# Interface mutations in a minibinder against a GCN5-related N-acetyltransferase

The target is a GCN5-related N-acetyltransferase from Ktedonobacterales.

Target sequence: MFTLDAVTLRPLEPNDIESVYAWFADIETGIWGGWTPALEKPLSHHAFRPFFEQHMVQTKDDQVMLGIEFEKQLVGFLQLVMIDLRMRRAALGICIGEKHLRGQGIGRTALRLLLDYGFTVKGLERVYAEVFSFNQRSQKLMEHVGFQREGLLRQHDFHNGVRQDTYIFGILKPEFYQKYETIFKQDLSVN

Starting binder sequence: MMTIEDFLASKKSPEMKIDILLDILIEAAVELAPYQDDPELVAAYNRMDNAFKRLDDGGALPEADLEEFFEGYREFERLYEERERARQ

Structure prediction before any mutation:
């Protein structure tokens, strides 16, 4: 559990399923979050539960999955996936599911916490994100966190009936710590 | 609509307050997208953006920069609502 200001990152728990399912079933939230597998088939609550418990609650070696709490309310989730400890990189994803809580400063604060954890605790040197070219909100958020736009993957994704271009954003450990300080204690024997 | 008085009265940290302004600016950027050729909306957005950059770079929250941000925000939202009504 990691806290900065009013934002806490914590593991997801089985009781979080109702909020997470509501976000996965919401087409608008899925579009902005970059995941739409349910659009081809209706996602039932019954079918969602095994996925949620096996892939979002259970610990995985190549994944960090955390709920975002704001003022003790679950408002979204974020993740590091495709963690490669040999290459020291990972992909990042974030979903702020509670629309009425946008405008509270949650997004950049939550990403700071996850990136700090990834760089300091997981030993990563690089974090990257794929962002749909139409998702201006996420693009602006990535830029203001300190990511750089590194490229355009033409027609990389199929979304809402059409092929979509996808931007690649990346941030390096030195770039992050030029802007932010760590909140995690480091091994004093290695300083 | 959040006012500068509401913002200043908030008990959040200075860093969280800056992140609140960022969220407001990001939403304005999304709203501006269909109106990129509208000089009044662009000017109001740029006022917000320029004030935000000074606030974000400085770490302190100078009231003059906050006033400029919120004046731009108020003008932007007024103009945006007018443009949306005209599109209906």
């Amino acid at each position: 559990m990691f806290t900065l200001d009013a934002v806490t990152l914590r593991p997801l728990e089985p009781n979080d399923i109702e909020s997470v399912y509501a976000w996965f079933a919401d087409i608008e939230t899925g579009i902005w979050g970059g995941w739409t597998p349910a659009l081809e088939k209706p996602l039932s609550h019954h079918a969602f539960r095994p996925f949620f418990e096996q892939h979002m609650v259970q610990t995985k070696d190549d994944q960090v999955m955390l709920g975002i709490e704001f003022e003790k309310q679950l408002v979204g989730f974020l993740q590091l996936v495709m963690i490669d400890l040999r290459m020291r990189r990972a992909a990042l994803g974030i979903c702020i599911g509670e629309k009425h809580l946008r405008g509270q400063g949650i997004g950049r604060t939550a990403l700071r916490l996850l990136l700090d954890y990834g760089f300091t605790v997981k030993g990563l040197e690089r974090v990257y994100a794929e962002v749909f070219s139409f998702n201006q909100r996420s693009q602006k958020l990535m830029e203001h966190v300190g990511f750089q736009r590194e490229g355009l993957l033409r027609q990389h994704d199929f979304h809402n009936g059409v092929r979509q271009d996808t931007y690649i954003f990346g941030i390096l450990k030195p770039e992050f710590y030029q802007k932010y300080e760590t909140i995690f204690k480091q091994d004093l024997s290695v300083n | 609509m959040m006012t500068i008085e509401d913002f200043l009265a908030s008990k959040k940290s200075p860093e969280m307050k800056i992140d609140i302004l960022l969220d407001i600016l990001i939403e304005a950027a999304v709203e501006l997208a269909p109106y990129q050729d509208d000089p009044e909306l662009v000017a109001a957005y740029n006022r917000m953006d320029n004030a935000f950059k000074r606030l974000d770079d400085g770490g302190a929250l100078p009231e003059a920069d906050l006033e400029e941000f919120f004046e731009g925000y108020r003008e932007f939202e007024r103009l945006y609502e007018e443009r949306e009504r005209a599109r209906q």

All structures and binding effects described here are computed estimates that await experimental confirmation.

## The binder loop and the first turns of helix 2

Round 1 makes K12R in a binder loop, where Lys12 lies against target Phe70 and forms a salt bridge with Glu71. The variant is predicted to bind better and becomes the running best. Arg12 keeps the bridge and rests against target Asp5, Ala6 and Glu71. Its broad guanidinium group may suit this acidic patch.

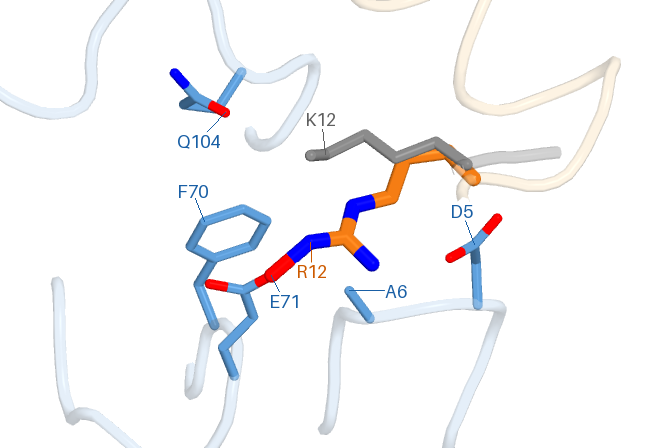
K12R beside target Asp5, Ala6, Phe70 and Glu71, with the old side chain in gray, the new one in orange and target residues in blue. Here and below, any dashes link polar atoms that lie close in one sampled model; the description keeps to bonds found in a majority of the models.

Round 2 introduces M16Q in helix 2, where binder Met16 nestles among target Asp5, Ala6, Val7, Phe70 and Gly105. The expected result is a large loss of affinity, so Met16 stays. Gln16 retains only Asp5, and binder Arg12 also loses packing. An amide probably substitutes poorly for the thioether on this partly nonpolar surface.

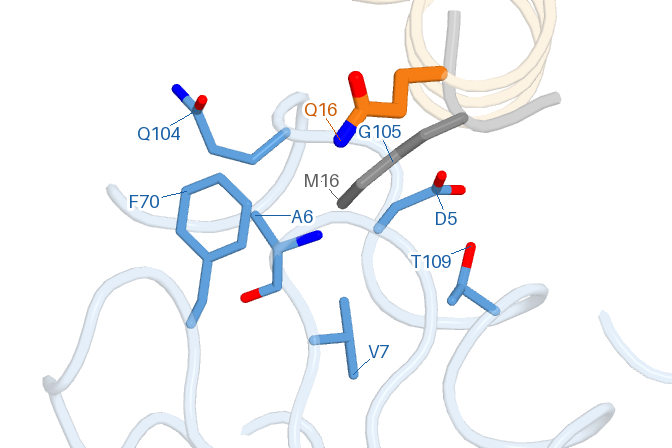
M16Q with target Asp5, Val7, Phe70 and Gly105.

Round 3 combines I18L and L22R in helix 2. Binder Ile18 only grazes target Arg108, while Leu22 lies against Arg108 and His144. The pair strongly disfavors predicted binding and is dropped. No reliable placement of the binder emerges, so contacts cannot explain the result, although a new positive charge near target Arg108 could be repulsive.

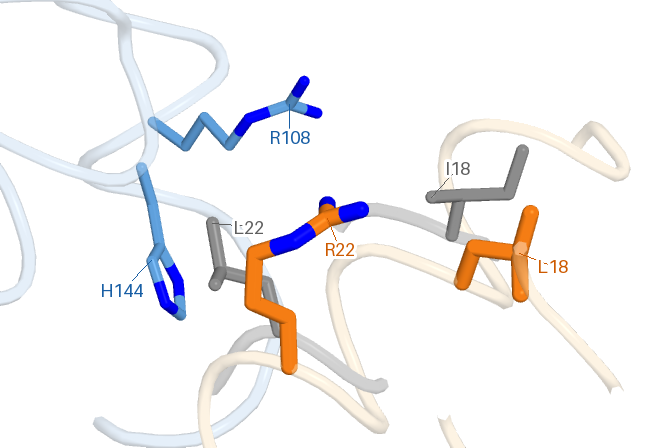
I18L and L22R with target Arg108 and His144.

Round 4 tests L22F alone, again replacing the leucine that meets target Arg108 and His144. This variant is predicted to bind worse and is set aside. Phe22 touches target Lys140, Leu141 and His144 but leaves Arg108, and binder Arg12 loses packing. The bulkier ring may shift the seating of the helix.

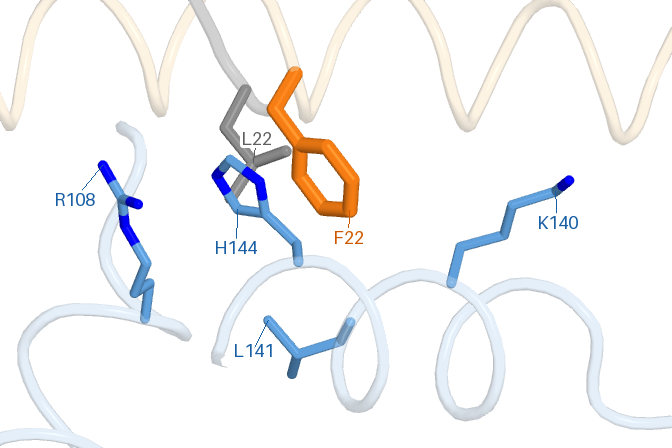
L22F with target Arg108, Lys140, Leu141 and His144.

## Polar contacts around target Glu71, Arg112 and Arg108

Round 5 makes R12Y, replacing the binder arginine that contacts target Asp5 and Ala6 and pairs with Glu71. The computed effect is a loss of affinity, and Arg12 is retained. Tyr12 touches Ala6 and hydrogen-bonds to Glu71, but a neutral hydroxyl is probably a weaker partner for that carboxylate than a cation.

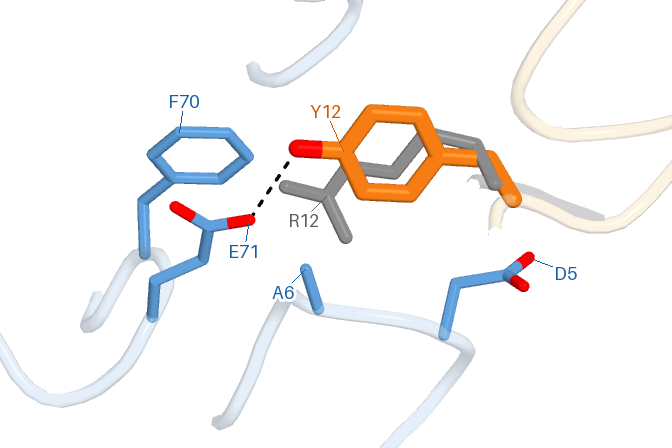
R12Y with target Asp5, Ala6, Phe70 and Glu71.

Round 6 pairs E15S in helix 2 with G58A in helix 3. Binder Glu15 brushes target Arg112, whereas Gly58 has no persistent contact with the target. Together the mutations favor predicted binding, and both enter the running best. Ser15 hydrogen-bonds to Arg112, though not in every later model, and Ala58 remains off the interface. Either that bond or alanine's greater helix propensity could contribute.

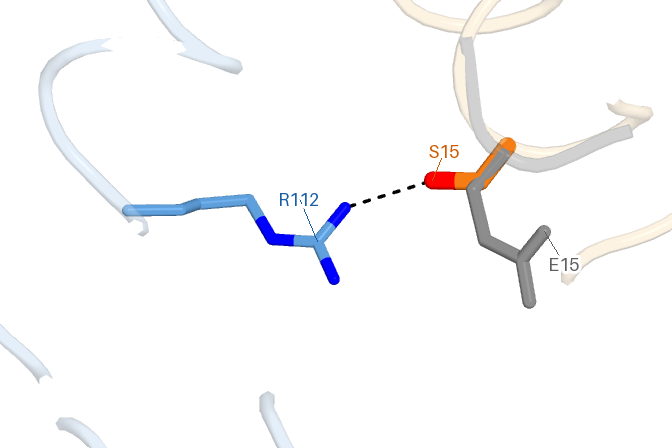
E15S with target Arg112.

Round 7 introduces D19N and L22S in helix 2. Binder Asp19 lies against target Gly105, forms a salt bridge with Arg108 and hydrogen-bonds to Thr109, while binder Leu22 meets Arg108 and His144. The double variant is predicted to bind better and becomes the running best.

Asn19 gives up the salt bridge but hydrogen-bonds to both Arg108 and Thr109, and Ser22 hydrogen-bonds to His144. Binder Leu25 and Ile26 now also reach that histidine. A small residue at position 22 may let the helix settle closer, which would fit the phenylalanine and arginine results, but neither mutation is tested alone.

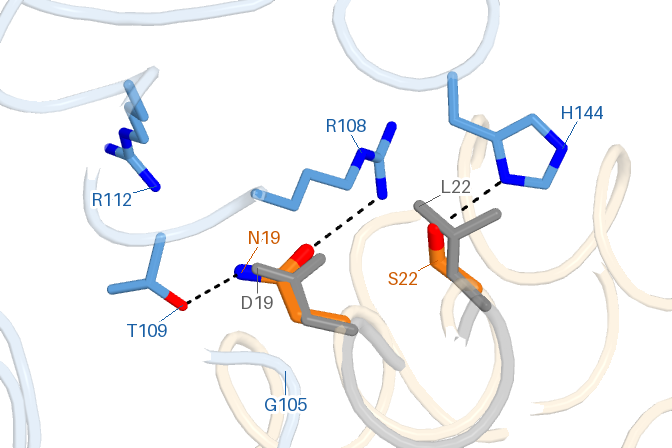
D19N and L22S with target Gly105, Arg108, Thr109 and His144.

## The two ends of helix 2

Round 8 combines M16L and I20L. Binder Met16 now contacts target Asp5, Phe70, Gly105 and Thr109, and binder Ile20 leans on Gln104. A large drop in affinity is predicted, and neither mutation is kept. Leu20 preserves the Gln104 contact, but Leu16 loses Phe70 and Thr109. Branched leucine may lack methionine's reach, although a cost from I20L cannot be excluded.

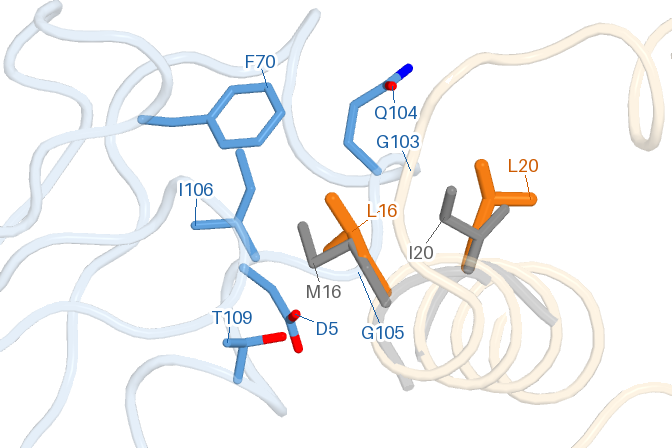
M16L and I20L with target Asp5, Phe70, Gln104, Gly105 and Thr109.

Round 9 makes A33Q at the far end of helix 2, where binder Ala33 scarcely reaches target Gln136. Its influence on predicted binding is neutral, and the running best is unchanged. Gln33 does settle against Gln136, but such a peripheral contact may only repay the cost of ordering a flexible side chain.

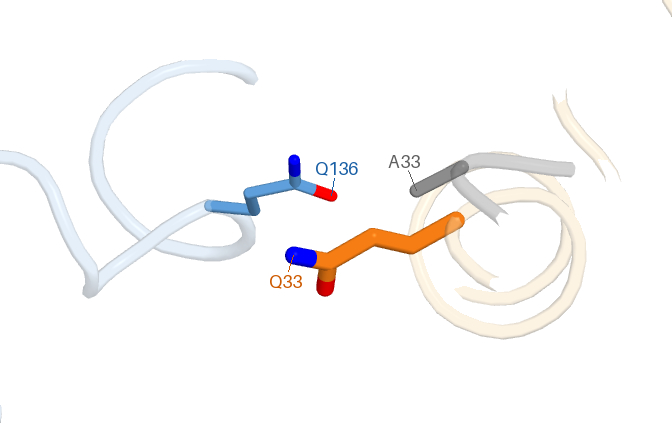
A33Q with target Gln136.

Round 10 tests M16H at the binder methionine that touches target Asp5, Phe70, Gly105 and Thr109. The variant is predicted to bind about equally well, so Met16 remains. His16 keeps Asp5 and Phe70 and adds a hydrogen bond to the backbone of target Gln104. Set beside glutamine and leucine, it suggests that reaching Phe70 matters more than hydrophobicity alone.

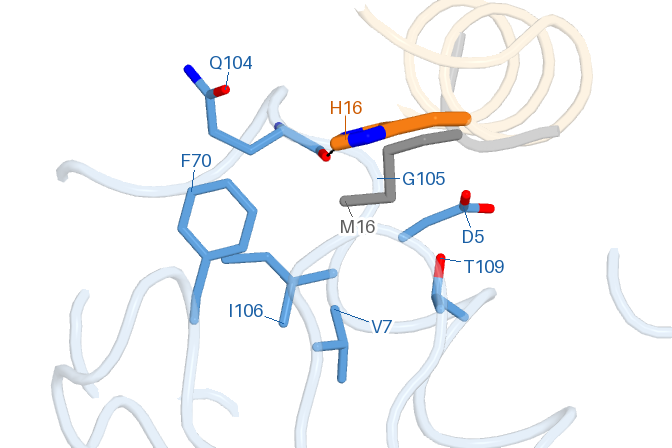
M16H with target Asp5, Phe70 and Gln104.

## Helix 3 and the contacts along the loop and helix 2

Round 11 places F52V and D57E in helix 3. Binder Phe52 rests on target His144, while Asp57 has no lasting target contact. The estimate is a large loss of affinity, and the pair is discarded. Neither new residue engages the target steadily, and binder Met16 slips off target Phe70. Removing the ring from His144 is a plausible cause, though the two mutations are not separated.

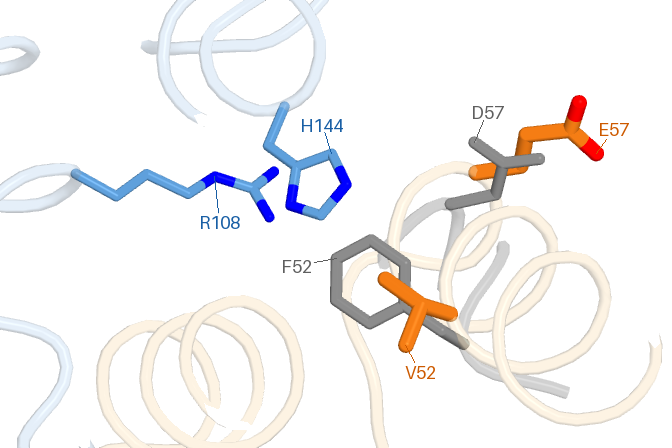
F52V and D57E with target Arg108 and His144.

Round 12 combines R12K in the loop with E63R in helix 4. In the running best, binder Arg12 lies on target Phe70 and pairs with Glu71, while binder Glu63 is off the interface. The combination has a neutral influence on predicted binding and is not adopted. Lys12 merely skims target Gln104, and Arg63 finds no stable partner on the target. The contacts do not explain why losing the bridge costs so little, and arginine's earlier advantage may depend on context.

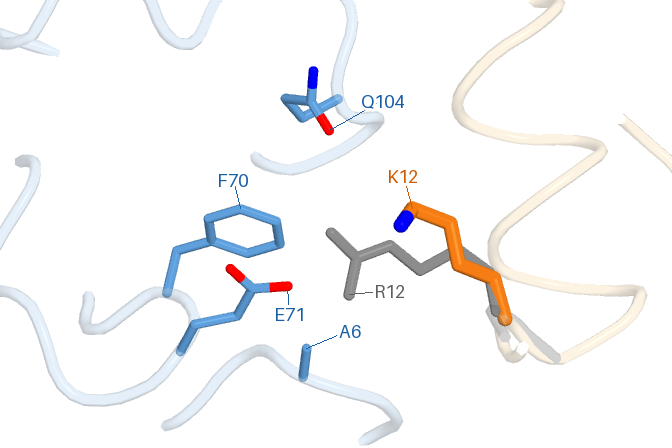
R12K with target Phe70, Glu71 and Gln104.

Round 13 introduces N19H and I26F in helix 2. Binder Asn19 hydrogen-bonds to target Arg108 and Thr109, and binder Ile26 fits among Arg137, Lys140, Leu141 and His144. The variant is predicted to bind far worse and is dropped. Its placement is too uncertain to yield contacts, but either ring could crowd a closely fitted surface.

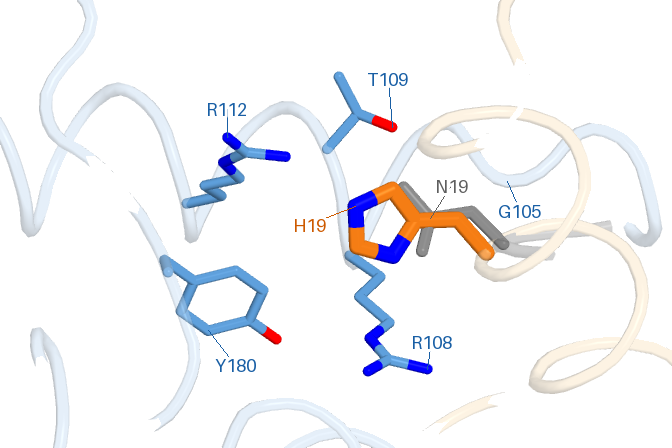
N19H with target Gly105, Arg108 and Thr109.

Round 14 makes M16S and V30W, also in helix 2. Binder Met16 contacts target Asp5, Phe70, Gly105 and Thr109, while binder Val30 meets Gln136 and Arg137. A loss of affinity is expected, and the running best stands. Ser16 keeps only Asp5, Trp30 keeps only Arg137, and binder Arg12 trades its bridge to target Glu71 for hydrogen bonds to Gln104. Serine's short reach fits the pattern at position 16, though tryptophan may also contribute.

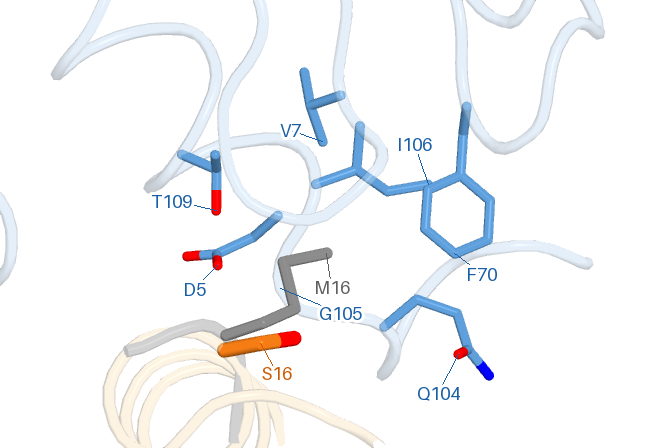
M16S with target Asp5, Phe70, Gly105 and Thr109.

Round 15 tests D56N in helix 3, where binder Asp56 forms salt bridges with target Arg108 and Lys179. The mutation disfavors predicted binding and is not kept. Asn56 hydrogen-bonds to both residues but cannot pair with their charges. Because the two side chains are so similar in shape, the negative charge is probably what matters.

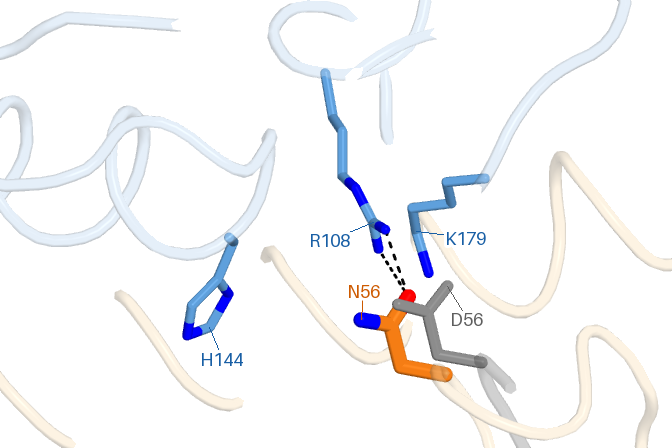
D56N with target Arg108, His144 and Lys179.

## The interface as a whole

The best design is that of round 7, carrying K12R, E15S, D19N, L22S and G58A. It is predicted to bind far better than the starting design.

Final binder sequence: MMTIEDFLASKRSPSMKINILSDILIEAAVELAPYQDDPELVAAYNRMDNAFKRLDDAGALPEADLEEFFEGYREFERLYEERERARQ

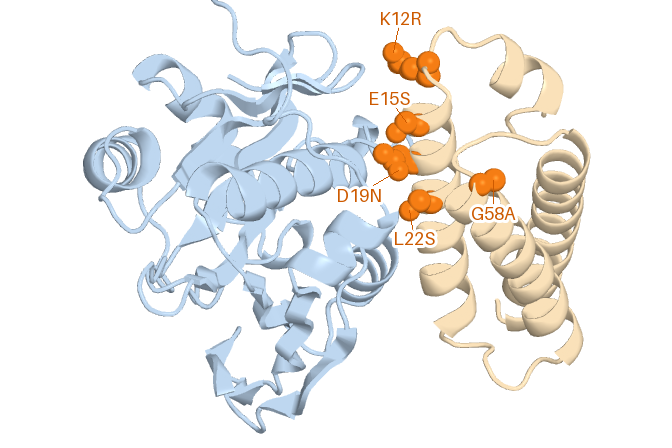
The final complex, with the target in pale blue, the binder in pale orange and side chains that differ from the start as orange spheres.

The predictions favor a binder whose helix 2 carries most of the interface. Position 16 needs a side chain that reaches target Phe70, as methionine and histidine do. Asparagine at 19 with serine at 22 offers compact hydrogen-bonding partners for target Arg108, Thr109 and His144, while binder Leu25, Ile26 and Val30 supply aliphatic packing along the target helix from Gln136 to His144. In the model, binder Asp23 also bonds to the backbone of target Gly103 to Gly105, and binder Glu27 pairs with Arg137, although neither is varied.

On either side of that helix, the predictions favor a cation at position 12 near target Glu71, probably arginine, and an acid at 56 for target Arg108 and Lys179. They also support keeping phenylalanine at 52 against target His144, and Ser15 together with Ala58. They argue against glutamine at 16, a bulky residue at 22 and loss of the charge at 12 or 56. On the weaker evidence of paired mutations, they also discourage short or branched residues at 16, rings at 19 and 26, and a small residue at 52.